Target: acyl carrier protein from Rhodovibrio.

Target sequence: MTTFEQVREVLASTLQLGDSVKTFTPETGLLDEIPEFDSMAVVNVVAGLEEHFDIVIDDEELTAEHFATLGSLTVFVDDKLTANAA

Starting nanobody, numbered sequentially along the chain: DVQLVESGGGLVHPGGSLRLSCAASGRTRSVFSMGWFRQAPGKDREFVAAISILRGPTYYADSVQGRFTISRDNDKNSVYLQMNSLKPEDTAVYYCAANETAIPRRRAELVDYWGRGTQVTVSS

A model of the two together, with the target as the first chain:
């Protein structure tokens, strides 16, 4: 599975969105478009990503831009995975 | 976008207390930290206090530690600054600041959104 597909699955499970995530694209908005994506959702999604990808995400790394779209969140995760492999 | 409105400023004698409020409106879901800066006449804006939304840590300038307390009301998208044991050196315009980063910006030039400011005067 691609990082995009995995991040999408984490969103589905964390926010209980079910199969509706299958229509998501890299342009799909998160903070601005998904009603379930409030400030508590940010906390829960971060925890879900940490568990799924076995990474640590510090508050120092996080900005709202990372949660603007599914694409921007995927890039953030890819960058973390690249940094850990190095 | 994001608007910040401060209130609660005023004139107080040394040793007194004031409580400042800042209410955020607009695209508030993108605000990951909020805080306060102040600017005395002829000086640069300086960091006072801030709070992060994710895990709740608070941050204070050394000059206000132990006298000022920052808090937030999640339901109202608001933060408060309780200022106790006020000194003449605390006299300034106090500005609400907000950032889209979870770690508050302690340098004024990195702040994403500013309020209009509220005057606090500590005088005999």
């Amino acid at each position: 599975m691609t990082t995009f597909e995995q991040v999408r699955e984490v969103l589905a499970s964390t926010l209980q969105l079910g199969d509706s995530v299958k229509t998501f694209t890299p342009e799909t908005g998160l903070l601005d478009e998904i009603p379930e994506f409030d400030s508590m959702a940010v906390v829960n999604v971060v925890a879900g990503l940490e568990e799924h990808f076995d990474i640590v995400i510090d508050d120092e790394e996080l900005t709202a831009e990372h949660f603007a779209t599914l694409g921007s969140l995927t890039v953030f995760v890819d960058d973390k995975l690249t940094a850990n492999a190095a | 976008d994001v608007q910040l409105v401060e209130s609660g400023g005023g004139l107080v004698h040394p040793g007194g207390s004031l409580r400042l409020s800042c209410a955020a409106s607009g695209r508030t879901r993108s605000v990951f930290s909020m805080g306060w800066f102040r600017q005395a006449p002829g000086k640069d804006r300086e960091f006072v206090a801030a709070i992060s939304i994710l895990r709740g840590p608070t941050y204070y300038a050394d000059s206000v530690q132990g006298r000022f307390t920052i808090s937030r009301d999640n339901d109202k998208n608001s933060v408060y600054l309780q200022m106790n044991s006020l000194k003449p050196e605390d006299t300034a315009v106090y500005y609400c600041a907000a950032n889209e980063t979870a770690i508050p910006r302690r340098r004024a030039e990195l702040v994403d959104y500013w309020g209009r400011g509220t005057q606090v005067t500590v005088s005999s």

All structures and statements about binding here come from computation, not from experimental measurement.

## Step 1: R55K

R55K presumably made the binder inferior to the starting design, which remained the template. In CDR2, Arg55 had formed a salt bridge with target Asp59 and a hydrogen bond to the backbone of target Ile57. The lysine variant could not be placed reliably. Lysine keeps the charge, but may be a poor stand-in for arginine's broad guanidinium group.

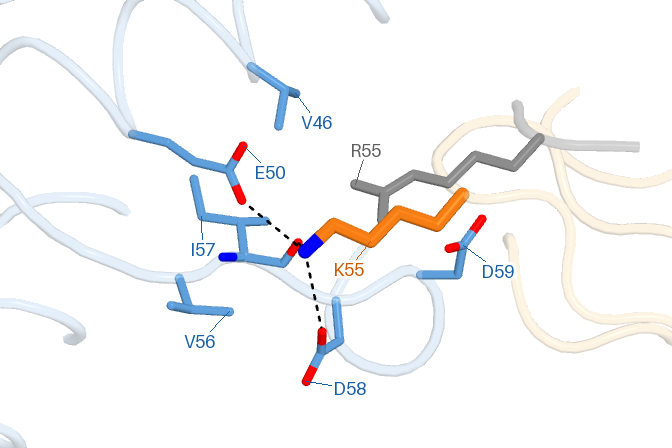
R55K near target Glu50, Ile57 and Asp59, with the old side chain gray, the new one orange and target residues blue. Throughout, dashed lines are the polar contacts of just the one model drawn; a bond that most other predictions lack is treated as absent in the text.

## Step 2: S52R

Computed against the template, S52R was strongly negative for binding. Ser52 in CDR2 had only grazed target Asp59, and the arginine variant had no dependable pose. Despite the acidic residues nearby, there was probably too little room for so long a side chain.

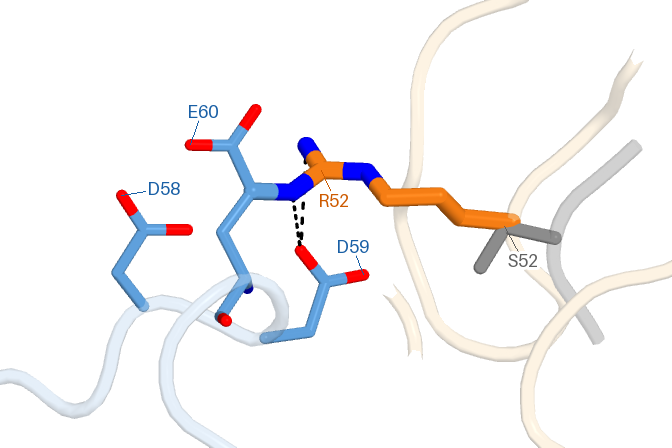
S52R beside target Asp58, Asp59 and Glu60.

## Step 3: I103R

I103R was predicted to be beneficial for binding and was carried forward. Ile103 in CDR3 had rested against target Asp59 and Glu60, whereas Arg103 lay against Glu60 alone. Binder Tyr59 gained a hydrogen bond to Glu60 and binder Phe32 reached target Leu31, while binder Ala102 lost its contact with Asp59. A positive side chain plausibly suited this acidic patch better than a hydrocarbon, although no salt bridge appeared at this stage.

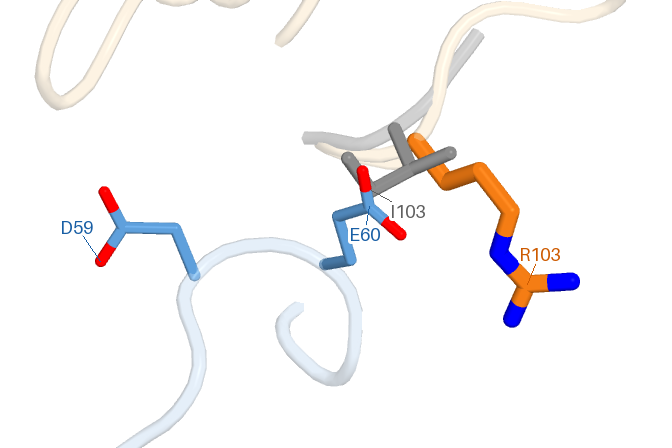
I103R beside target Asp59 and Glu60.

## Step 4: E100H

E100H was binding-neutral in the model and was not kept. Glu100 in CDR3 had made a backbone-to-backbone hydrogen bond with target Ala64. His100 preserved it and leaned on Ala64, and binder Arg27 added packing against target Asp32, to no net effect.

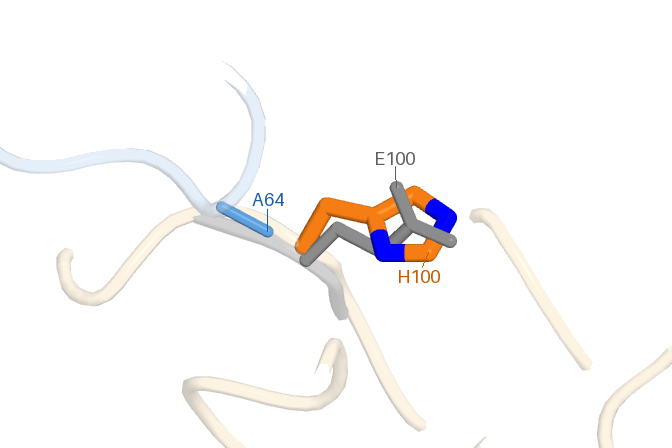
E100H next to target Ala64.

## Step 5: E100L

With E100L, the binder's predicted hold on the target was essentially unchanged, and so the template stood. Leu100 made the same backbone bond to target Ala64. Acidic, aromatic and aliphatic residues had now performed alike, suggesting that the main chain mattered most here.

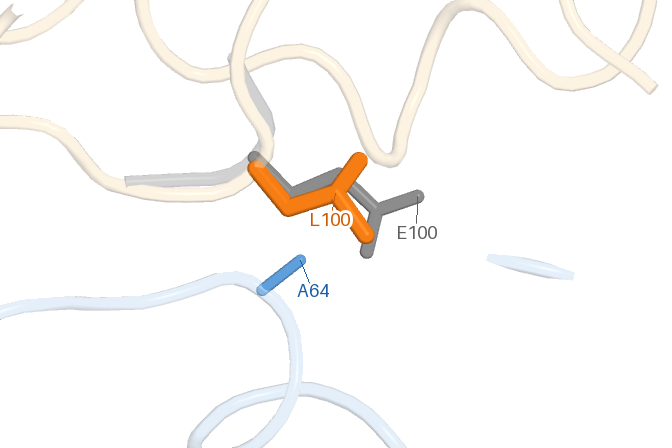
E100L next to target Ala64.

## Step 6: S30F/A102V

S30F/A102V presumably made the binder far inferior to the template. Ser30 in CDR1 had brushed target Asp32 and Ala64, while Ala102 in CDR3 sat against target Leu62, their backbones hydrogen-bonded. No trustworthy complex emerged. A branched valine might have crowded that close approach, but neither substitution was tested alone.

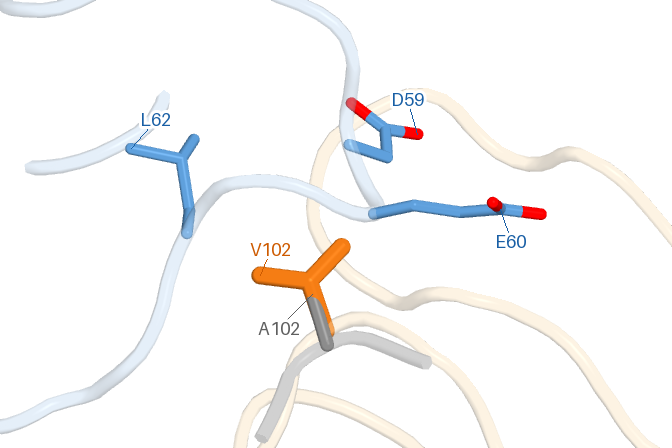
A102V, one of the two substitutions, near target Asp59, Glu60 and Leu62.

## Step 7: F32D

The computed effect of F32D on binding was strongly negative. Phe32 in CDR1 had nestled among target Leu31, Val42, Thr63, Ala64 and Phe67, and the aspartate variant lacked a credible pose. Replacing the ring with a small charged group probably left this largely hydrophobic patch unfilled.

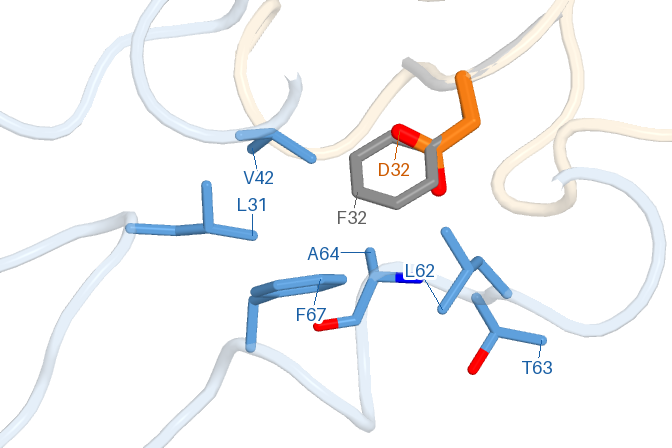
F32D laid onto the earlier design's pose, among target Leu31, Val42, Thr63, Ala64 and Phe67.

## Step 8: R29V

For predicted binding, R29V was highly detrimental. Arg29 in CDR1 had hydrogen-bonded to the backbone of target Leu31, Ile34, Pro35 and Phe37, and pressed against Leu31 and Asp38. The variant's position on the target was uncertain. Valine has neither the reach nor the side-chain donors to engage that loop, which likely cost the binder an anchor.

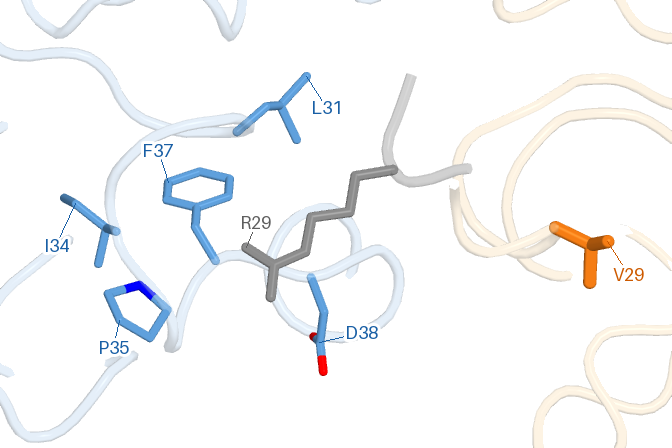
R29V laid onto the earlier design's pose, by target Leu31, Ile34, Pro35, Phe37 and Asp38.

## Step 9: S30L

S30L was predicted to be binding-neutral and was set aside. Ser30 had made glancing contact with target Asp32 and Ala64, and Leu30 only skimmed Ala64. The extra bulk was apparently accommodated without finding useful packing.

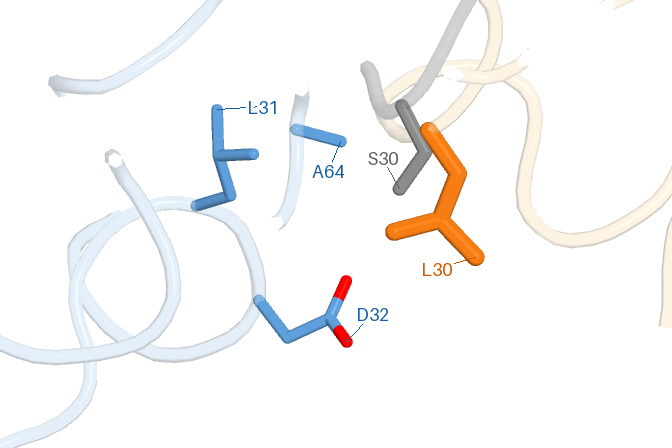
S30L near target Leu31, Asp32 and Ala64.

## Step 10: R55K

With R55K, now made on the template carrying I103R, the modelled hold loosened. Arg55 had formed salt bridges with target Glu50 and Asp59. Lys55 kept only the one to Glu50, while hydrogen-bonding to the target's Ile57 backbone and, through its own backbone, to Asp59.

Binder Ser52 and Leu54 gained contacts with target Asp59, and Leu54 also with Val46, but binder Phe32 lost target Leu31. Both lysine variants had given up the Asp59 salt bridge or a reliable pose altogether, suggesting that arginine served this site better. Arg55 stayed.

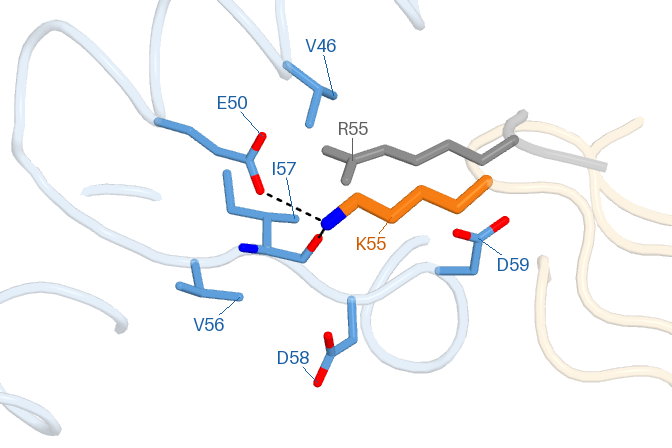
R55K among target Val46, Glu50, Ile57 and Asp59.

## Step 11: F32P

F32P presumably left the binder far inferior to the template. Phe32 had packed against target Leu31, Val42, Thr63, Ala64 and Phe67, and the proline variant found no convincing placement. Though nonpolar, proline is probably too small to replace the aromatic ring, and it may also have distorted CDR1.

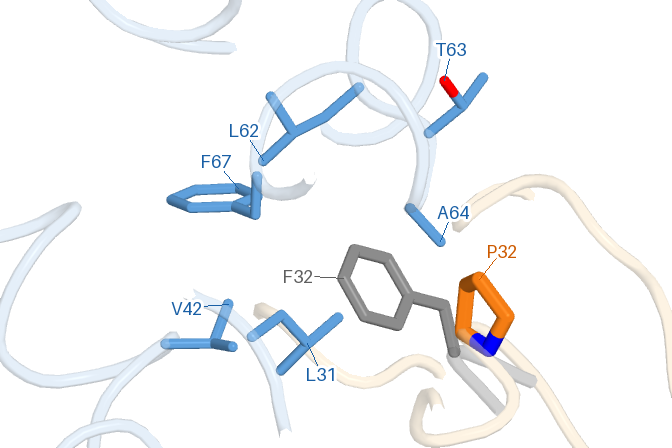
F32P laid onto the earlier design's pose, among target Leu31, Val42, Thr63, Ala64 and Phe67.

## Step 12: T101S

T101S computed as positive for binding and joined the template. Thr101 in CDR3 had packed against target Thr63, whereas Ser101 made only light contact with Leu62 and Thr63. Binder Pro104 newly met target Glu60. Losing the methyl group may have let the loop settle differently, but the contacts did not clearly explain the gain.

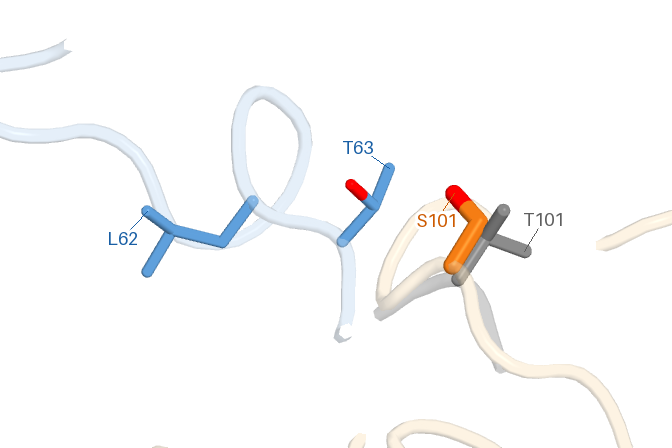
T101S beside target Leu62 and Thr63.

## Step 13: S52N/E100H

S52N/E100H was predicted to be beneficial, and both substitutions were retained. Asn52, like serine, just grazed target Asp59, and His100 kept the backbone bond and packing with target Ala64. Binder Leu54 lost target Leu62, and binder Arg55 lost its Glu50 salt bridge and a backbone hydrogen bond to Asp59.

These changes did not account for the improvement. E100H alone had been neutral, but on an earlier template, so the credit could not be assigned to either substitution.

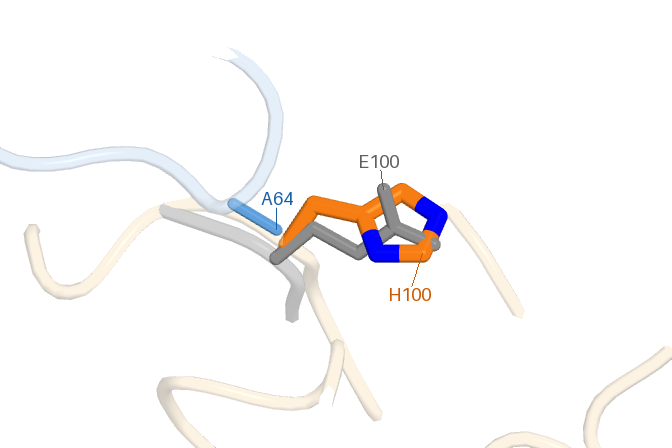
E100H, one of the two substitutions, next to target Ala64.

## Step 14: S30W

S30W was a predicted gain for binding and was carried forward. Ser30 had scarcely reached target Leu31 and Ala64. Trp30 spread across Leu31, Asp32, Ala64, Glu65 and Ala68 and hydrogen-bonded to Asp32. Binder His100 also gained packing and a hydrogen bond with target Glu65.

The indole offers both a wide face and an NH donor, which plausibly suited this mixed nonpolar and acidic surface. Leucine and phenylalanine, tried here earlier, lack that combination.

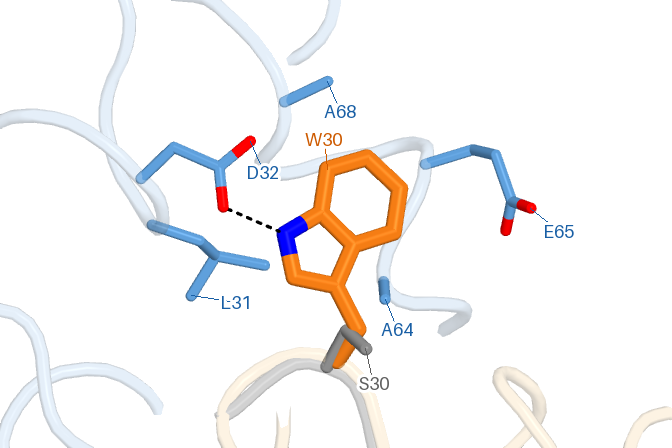
S30W against target Leu31, Asp32, Ala64, Glu65 and Ala68.

## Step 15: F32Y

With F32Y, the expected hold on the target loosened, so Phe32 was kept. Tyr32 touched the same target residues: Val42, Leu62, Thr63, Ala64 and Phe67. The contacts therefore gave no explanation, though the added hydroxyl may have been unwelcome in these nonpolar surroundings.

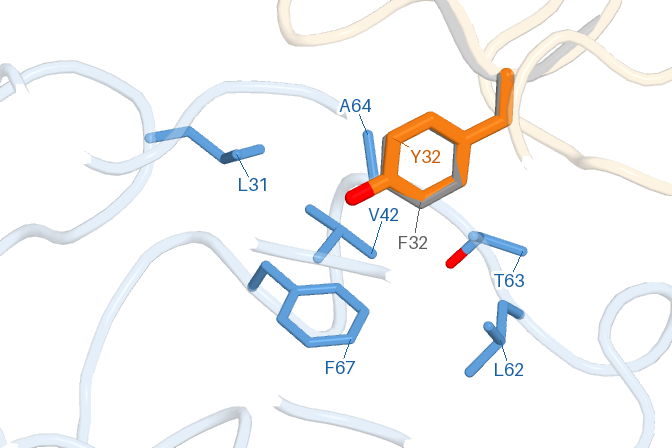
F32Y among target Leu31, Val42, Leu62, Thr63, Ala64 and Phe67.

## Step 16: S101P

S101P presumably left the binder on par with the template and was not adopted. Ser101 had lightly touched target Glu60, Leu62 and Thr63. Pro101 packed against Thr63, and the backbone of binder His100 gained a hydrogen bond to that residue. The serine hydroxyl thus seemed dispensable.

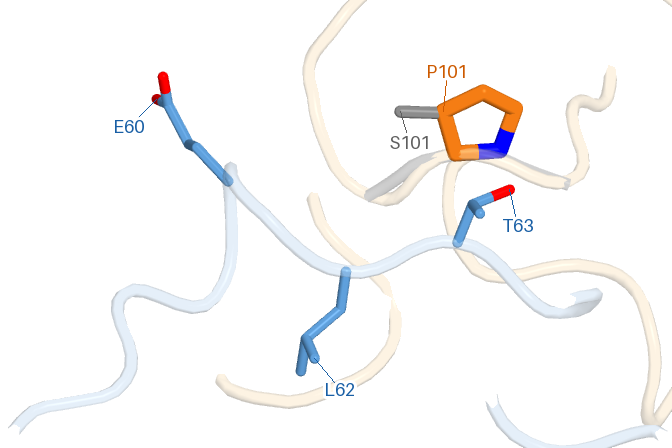
S101P near target Glu60, Leu62 and Thr63.

## Best design

The best design, from step 14, carried S30W/S52N/E100H/T101S/I103R. It was predicted to bind far better than the starting nanobody, with a confidently modelled interface.

Final sequence: DVQLVESGGGLVHPGGSLRLSCAASGRTRWVFSMGWFRQAPGKDREFVAAINILRGPTYYADSVQGRFTISRDNDKNSVYLQMNSLKPEDTAVYYCAANHSARPRRRAELVDYWGRGTQVTVSS

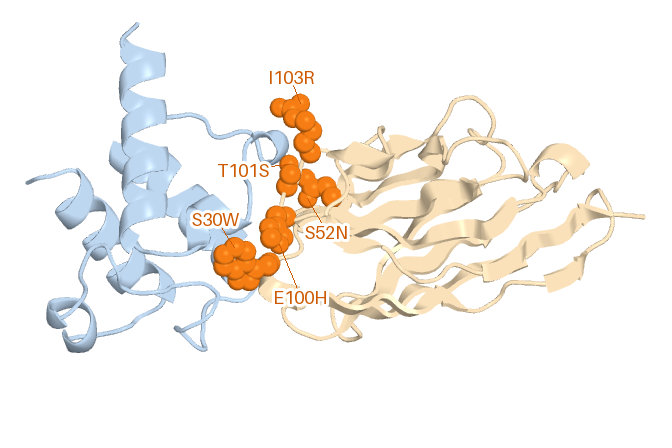
The whole final complex, with the target pale blue, the binder pale orange and side chains that differ from the start as orange spheres.

## What the target wants

The predictions favored an interface carried by CDR1: Arg29 bonding to the target's loop backbone from Leu31 to Phe37, Phe32 covering the hydrophobic patch around target Val42 and Phe67, and Trp30 spanning target Asp32 and Ala64.

They also favored arginines facing the target's acids. In the final model, binder Arg55 formed a salt bridge with Asp59, Arg103 with Glu60, and the unvaried Arg27 with Asp32. Binder positions 100 and 102 bonded through their backbones to target Ala64 and Leu62. Position 100 tolerated varied side chains, and serine or proline suited position 101.

The predictions disfavored valine at binder position 29, lysine at 55, arginine at 52 (where serine and asparagine fitted), and every replacement tried for Phe32, even tyrosine. S30F/A102V was disfavored as a pair.